Designing a nanobody against a DUF2524 domain-containing protein

The target is a DUF2524 domain-containing protein from Bacillaceae: MATRQSVENCLQQCEEVLRIASDEYTQGAKQEHYNDESYIEAQGLLQTAANEIETLVASGNLQQREQLKLMRNQIQQMQHNMIVLNR

The starting nanobody, numbered sequentially along its chain: QVQLVESGGGSVQAGGSLRLSCAASGRNLRLYNLAWFRQAPGKERENVAVILGLSGIAYYAESVKGRFTISRDNAKNTVYLQMNSLKPEDTAVYYCAAGLGDPGSYREPERYDYWGQGTQVTVSS

Every structure here, and every gain, loss or neutral effect, is computed rather than measured.

Is predicted binding enhanced by replacing nanobody arginine 27 with alanine and tyrosine 59 with leucine? Arg27, in CDR1, forms salt bridges with target Glu37 and Glu41, while Tyr59, in CDR2, grazes target Thr55.

Result: No, it is diminished, and the starting design remains the parent sequence. Neither new residue keeps a lasting contact, and binder Ser55 loses its backbone hydrogen bond to target Asn9. Lost charge pairing may contribute.

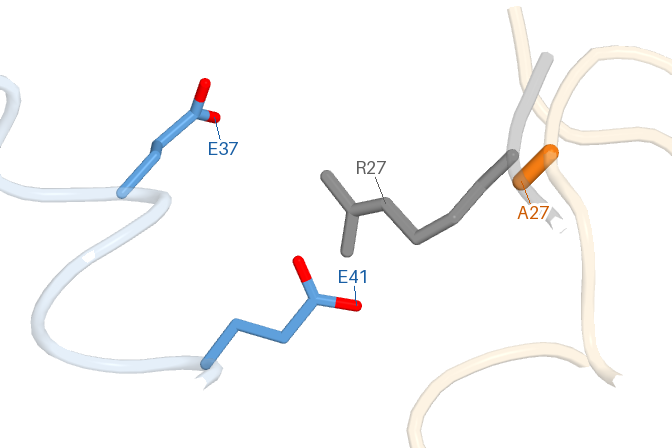
Arginine 27 to alanine near target Glu37 and Glu41, with the old side chain gray, the new one orange and target residues blue. Here and below, any dashes link polar atoms that lie close in one sampled model; the description keeps to bonds found in a majority of the models.

Do leucine 31 to lysine, leucine 54 to histidine and tyrosine 106 to glycine disrupt predicted association? Leu31 rests against target Gln13 and Leu45, and Leu54 against target Gln13, Cys14 and Ala49. Tyr106, in CDR3, brushes target Glu52.

Result: Yes, association is severely disrupted, and no reliable complex is modelled. Polar groups probably suit this partly hydrophobic helical surface less than leucines do, though the replacements cannot be judged separately.

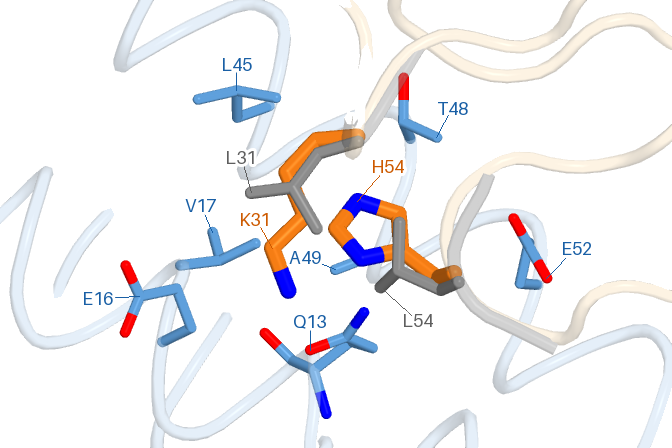
Leucine 54 to histidine and leucine 31 to lysine, overlaid on the parent pose near target Gln13, Leu45 and Ala49.

Do leucine 29 to isoleucine and asparagine 33 to threonine compromise predicted recognition? Within CDR1, Leu29 makes no lasting contact and Asn33 lightly touches target Thr48 and Glu52.

Result: No, recognition is about the same, and the parent sequence stays. Thr33 grazes only target Thr48, and binder Gly101 loses its backbone hydrogen bond to target Asn51, apparently at little net cost.

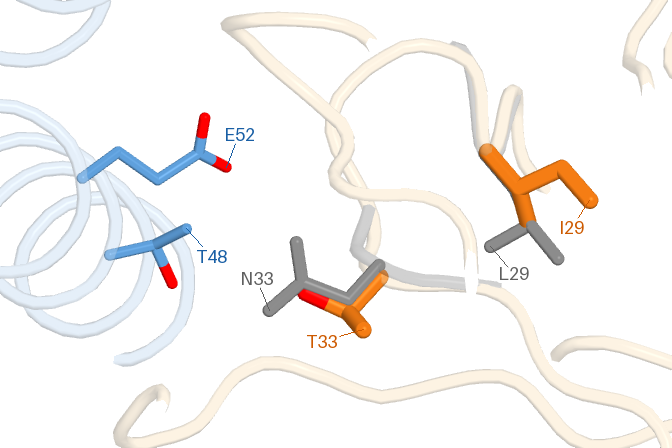
Asparagine 33 to threonine and leucine 29 to isoleucine, with target Thr48 and Glu52.

Does alanine 58 to threonine enhance predicted binding? This CDR2 alanine has no persistent contact with the target.

Result: No, binding is essentially unaltered, and the replacement is dropped. Thr58 also stays clear, which may explain the tolerance, although binder Arg27 loses its salt bridge to target Glu41.

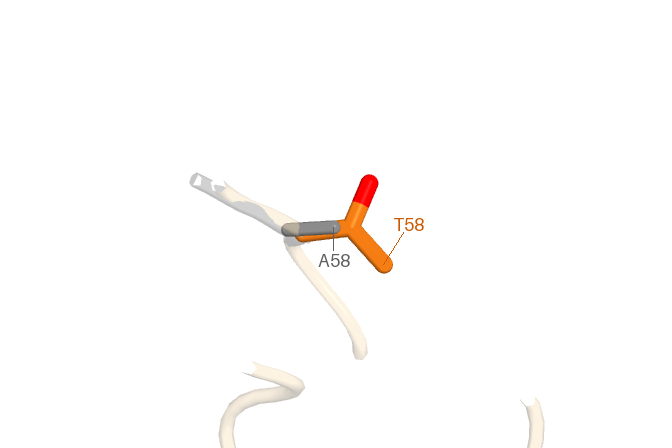
Alanine 58 to threonine, with no target residue close enough to draw.

Is modelled association disrupted by arginine 27 to glutamine with leucine 54 to tyrosine? Arg27 pairs with target Glu37 and Glu41, and Leu54 nestles among target Gln13, Cys14 and Ala49.

Result: Yes, badly, and the candidate finds no dependable placement. Glutamine cannot form salt bridges, and tyrosine may be too bulky for the leucine's niche. Either could be responsible.

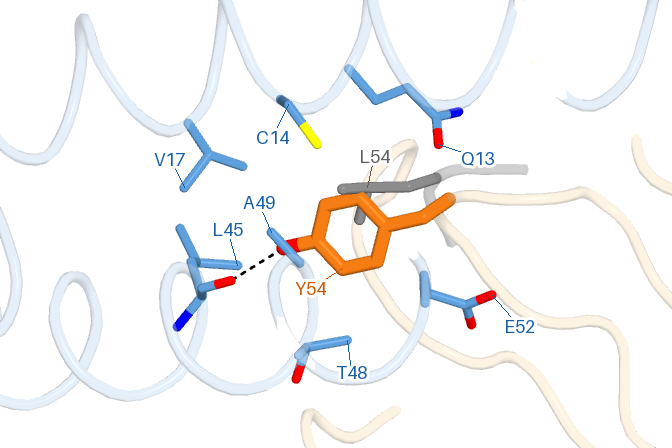
Leucine 54 to tyrosine among target Gln13, Cys14, Val17 and Ala49.

Do leucine 29 to isoleucine and serine 105 to tyrosine compromise predicted recognition? Neither Leu29 in CDR1 nor Ser105 in CDR3 holds on to the target.

Result: No, recognition improves, and this candidate becomes the parent sequence. The new residues make no lasting contact either. However, binder Asn28 now hydrogen-bonds to target Glu41 and leans on target Leu45, and binder Asp102 meets target Asn51. Binder Arg27, Gly53 and Leu54 lose links to target Glu37, Glu52 and Cys14, respectively. The pair may work indirectly by resettling the loops.

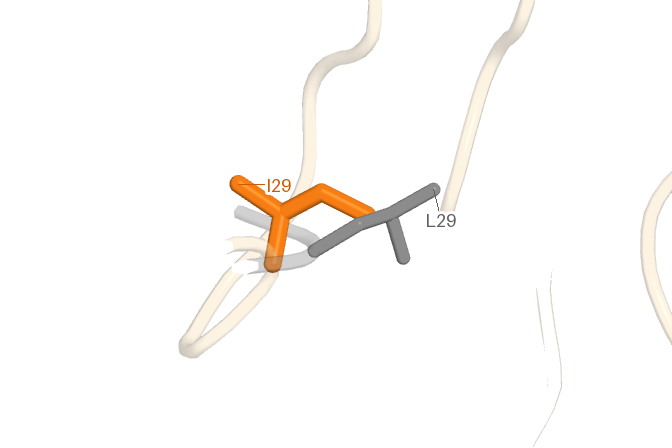
Leucine 29 to isoleucine, with no target residue within drawing range.

Is predicted binding enhanced by asparagine 33 to threonine alone? Asn33 skims target Thr48 and Glu52.

Result: No, it is diminished. Thr33 brushes only target Glu52, and the new contacts of binder Asn28 and Asp102 vanish, even as binder Arg27 and Gly53 recover theirs. In this parent sequence, the branched side chain may nudge the loops back toward their earlier arrangement.

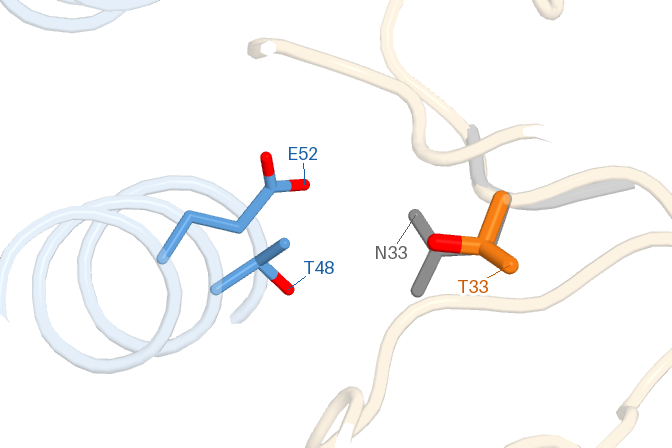
Asparagine 33 to threonine beside target Thr48 and Glu52.

Do arginine 27 to tyrosine and leucine 100 to threonine disrupt predicted association? Arg27 now only grazes target Ser38 and Glu41, while Leu100, in CDR3, lies against target Gly44 and Leu45.

Result: Yes, association is strongly disrupted. Tyr27 brushes target Arg19, and binder Asn28 leaves target Leu45. Thr100 keeps the leucine's partners, but being smaller and more polar it may cover them less well. Its share of the loss is unknown.

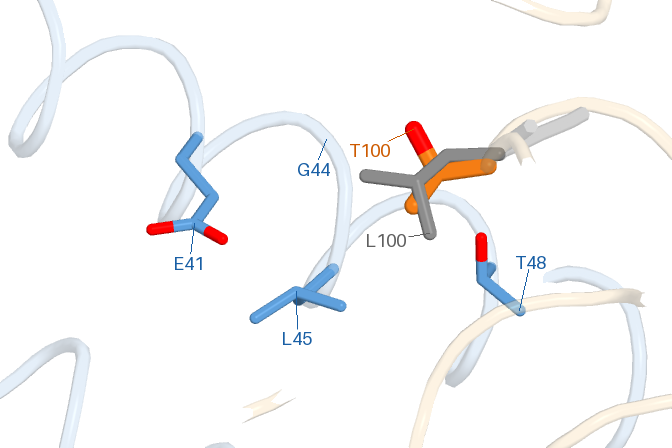
Leucine 100 to threonine facing target Gly44, Leu45 and Thr48.

Does leucine 34 to methionine compromise predicted recognition? Leu34, in CDR1, does not engage the target.

Result: No, recognition is largely unaffected, and the parent sequence stays. Met34 makes no lasting contact, though binder Asp102 slips off target Asn51. One hydrophobic side chain probably stands in adequately for another.

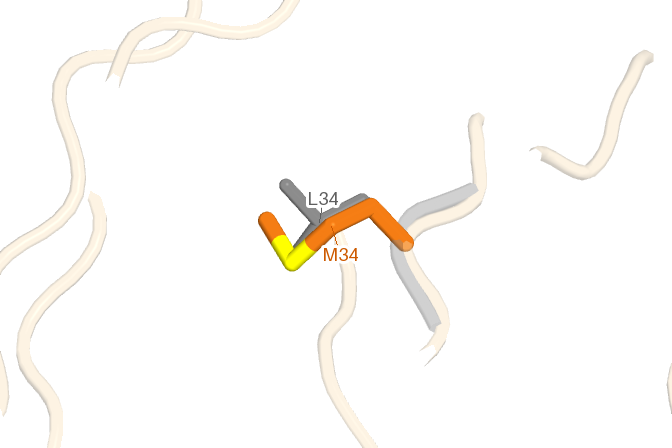
Leucine 34 to methionine, with no target residue nearby to draw.

Does aspartate 102 to histidine enhance predicted binding? Asp102 sits in CDR3 against target Asn51.

Result: No, binding is diminished. His102 makes a backbone hydrogen bond to target Asn51, and binder Arg27 returns to target Glu37 and Glu41. But binder Pro103 leaves target Asn51, and binder Asn28 loses target Glu41 and Leu45. The larger side chain may shift the binder at a cost the new bonds cannot repay.

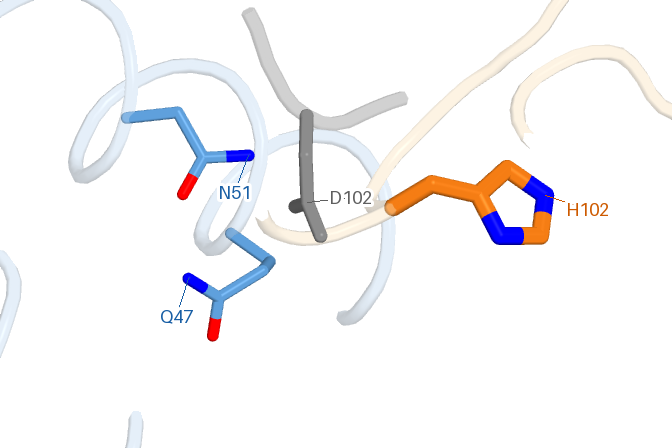
Aspartate 102 to histidine near target Gln47 and Asn51.

Do glycine 56 to arginine and arginine 111 to glutamine disrupt modelled association? Neither Gly56 in CDR2 nor Arg111 in CDR3 has a steady partner on the target.

Result: Yes, association is disrupted. Arg56 reaches target Asn9 and Gln111 stays clear, so the contacts do not explain the decline.

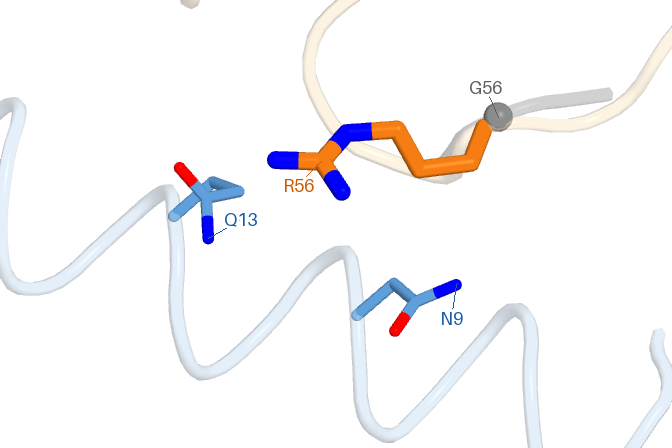
Glycine 56 to arginine near target Asn9 and Gln13.

Is predicted recognition compromised by tyrosine 32 to histidine, leucine 52 to proline and proline 103 to serine? Tyr32 hydrogen-bonds to target Glu41, Leu52 presses on target Glu52, and Pro103 rests on target Asn51.

Result: Yes, severely, and no trustworthy complex emerges. Histidine has a shorter reach than tyrosine, and adding or removing proline can reshape a loop. With all three CDRs altered, no single cause stands out.

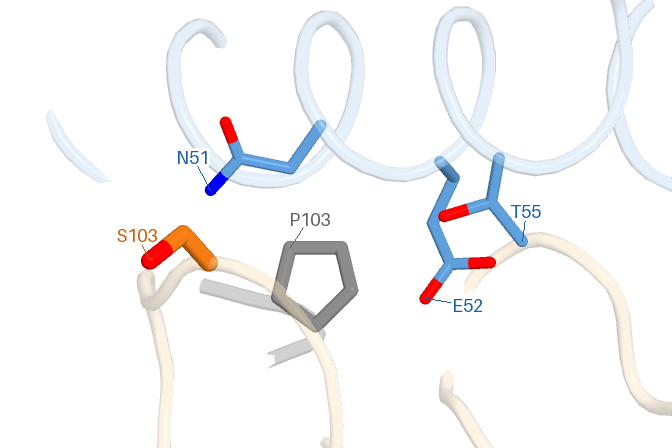
Proline 103 to serine near target Asn51, Glu52 and Thr55.

Do glutamate 110 to serine and arginine 111 to glutamine enhance predicted binding? Both CDR3 residues lack lasting target contacts.

Result: No, binding is greatly diminished. The new residues remain clear, yet binder Asn28 loses target Glu41 and Leu45, and the backbone hydrogen bond to target Thr48 passes from binder Gly101 to Leu100. Both candidates carrying Gln111 decline, so Arg111 may support the loop or supply useful charge.

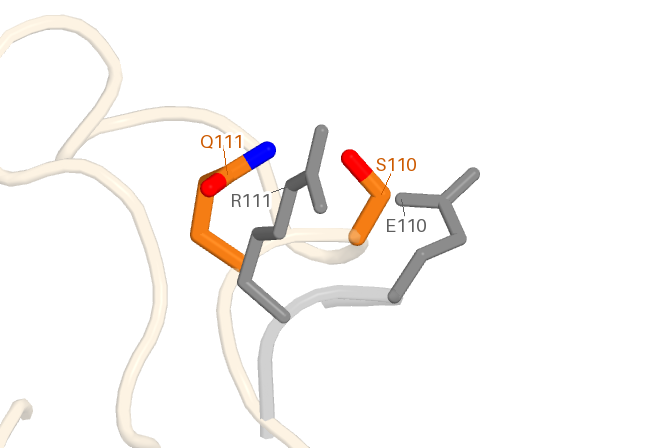
Glutamate 110 to serine and arginine 111 to glutamine, with no target residue in range.

Does tyrosine 106 to arginine disrupt predicted association? In the current parent sequence, Tyr106 has no steady target contact.

Result: No, association is promoted, and this becomes the parent sequence. The contacts do not show why, since Arg106 has no lasting partner and binder Gly101 loses its backbone bond to target Thr48. Longer-range attraction to the target's glutamates is one possibility.

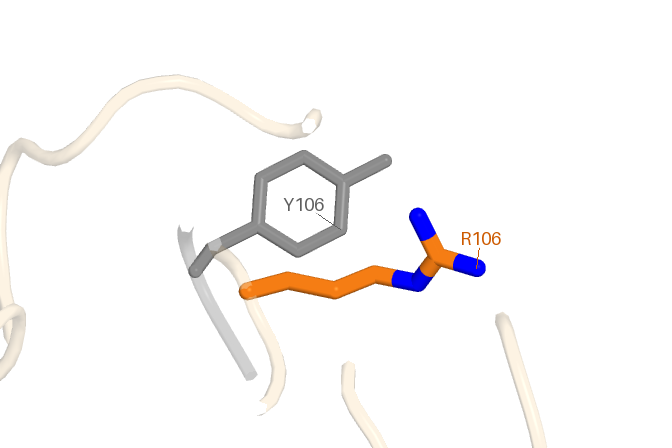
Tyrosine 106 to arginine, with no target residue close enough to draw.

Do alanine 58 to threonine and glutamate 110 to serine compromise predicted recognition? Neither original residue engages the target.

Result: No, recognition is essentially unaffected, and the pair is not kept. Both new residues stay clear too. This tolerance of Ser110 casts further suspicion on Gln111 in the earlier losses.

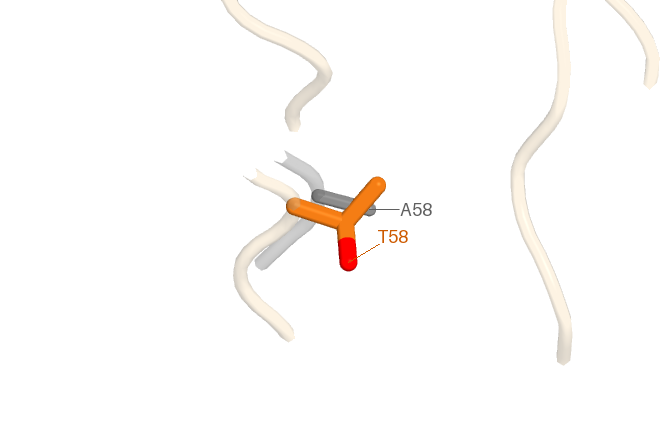
Alanine 58 to threonine, shown without target residues because none is near.

Is predicted binding enhanced by arginine 27 to leucine with serine 55 to threonine? Arg27 now forms a salt bridge with target Glu24. Ser55, in CDR2, touches target Ser6 and hydrogen-bonds to target Asn9 and Glu52, using both backbone and side chain for the glutamate.

Result: No, it falls sharply, and the complex cannot be modelled with confidence. Threonine keeps the hydroxyl, but its extra methyl may crowd this site. Losing the arginine's charge could also matter.

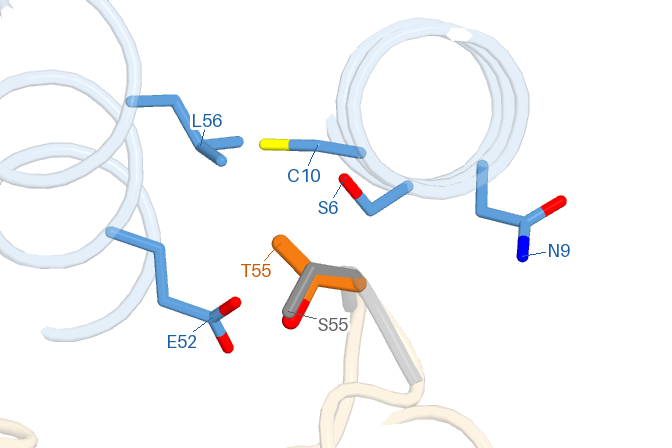
Serine 55 to threonine, overlaid on the parent pose near target Ser6, Asn9 and Glu52.

Do asparagine 33 to threonine, glycine 56 to arginine and glutamate 110 to serine disrupt predicted association? Asn33 grazes target Thr48 and Glu52, and the other two have no steady partners.

Result: No, association is promoted, and all three enter the parent sequence. Arg56 lies against target Asn9, Thr33 brushes target Glu52, and binder Pro103 gains contact with that glutamate. Added surface and positive charge may help. Each replacement has appeared before without a gain, so the benefit seems to depend on context.

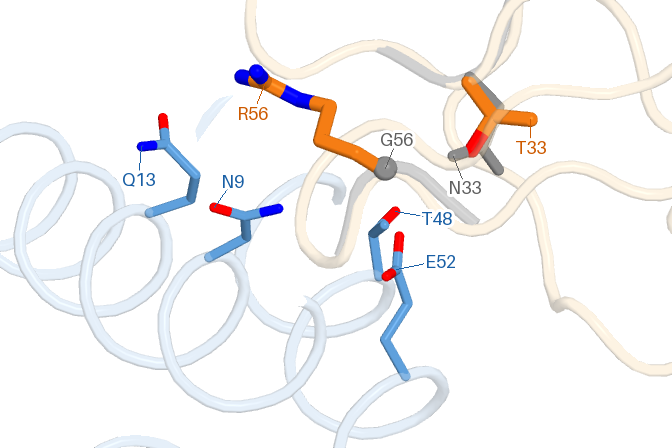
Glycine 56 to arginine and asparagine 33 to threonine, with target Asn9, Gln13, Thr48 and Glu52.

Do arginine 56 to glycine, isoleucine 57 to alanine and arginine 106 to tyrosine compromise predicted recognition? Arg56 and Ile57 cover target Asn9 and Ser6, respectively, while Arg106 has no lasting contact.

Result: Yes, recognition is heavily compromised. Gly56 loses contact, Ala57 only skims target Ser6, and Tyr106 stays clear. Binder Leu54 regains target Cys14, but binder Asn28 and Leu100 lose hydrogen bonds to target Glu41 and Thr48. Trimming CDR2 and reversing the favorable replacement at 106 probably both contribute.

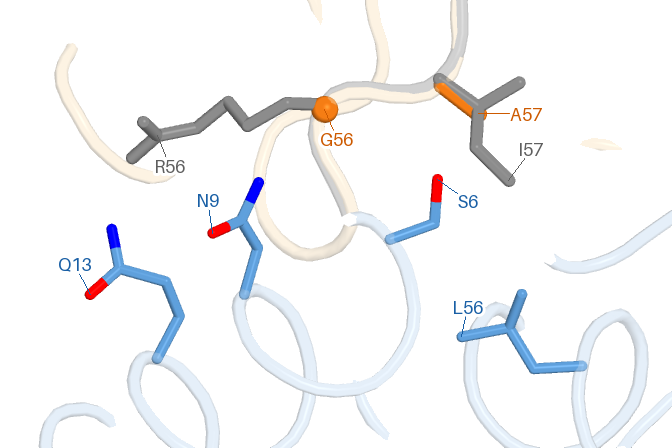
Isoleucine 57 to alanine and arginine 56 to glycine near target Ser6 and Asn9.

Is predicted binding enhanced by asparagine 28 to glycine, serine 55 to arginine and aspartate 102 to lysine? Asn28 holds target Glu41 and Leu45, Ser55 meets target Ser6, Asn9 and Glu52, and Asp102 touches target Asn51.

Result: No, it is greatly diminished, with no credible placement on the target. Glycine removes a hydrogen-bonding side chain, and arginine may not fit the serine's space. Positive charge evidently does not guarantee a gain.

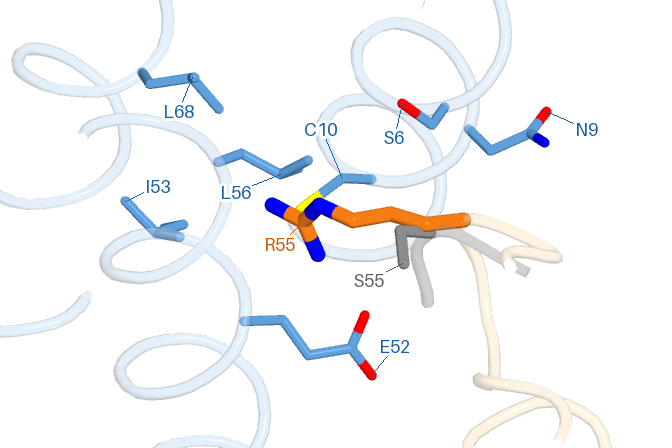
Serine 55 to arginine, overlaid on the parent pose near target Ser6, Asn9, Glu52 and Leu56.

The best design carries Ile29, Thr33, Arg56, Tyr105, Arg106 and Ser110, and is predicted to bind far better than the start, with a confidently modelled interface: QVQLVESGGGSVQAGGSLRLSCAASGRNIRLYTLAWFRQAPGKERENVAVILGLSRIAYYAESVKGRFTISRDNAKNTVYLQMNSLKPEDTAVYYCAAGLGDPGYRREPSRYDYWGQGTQVTVSS

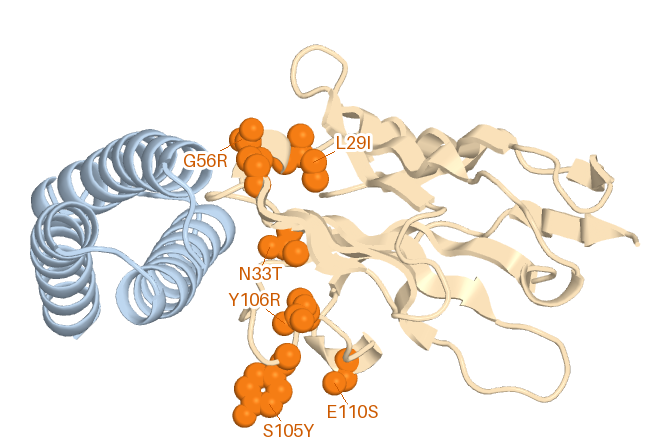
The final complex, with the target pale blue, the binder pale orange and side chains that differ from the start as orange spheres.

The predictions favor hydrophobic packing on the target's helices, flanked by hydrogen bonds. Binder Leu31, Leu54 and Leu100 cover target Gln13, Val17, Gly44, Leu45 and Ala49. Binder Asn28 and Tyr32 hydrogen-bond to target Glu41. Target Glu52 is held by the backbone of binder residues 53 to 55 and the small hydroxyl side chain of Ser55, with binder Leu52 and Pro103 alongside. Longer side chains at binder positions 56 and 57 cover target Asn9 and Ser6, while compact Asp102 and Pro103 fit against target Asn51.

The predictions also favor keeping arginine at binder positions 27, 106 and 111, even without steady contacts in the final model. They argue against polar or aromatic substitutes for the interface leucines, anything larger than serine at 55, and histidine or lysine at 102. Most of these warnings come from combined replacements, so the blame on any one position remains an inference.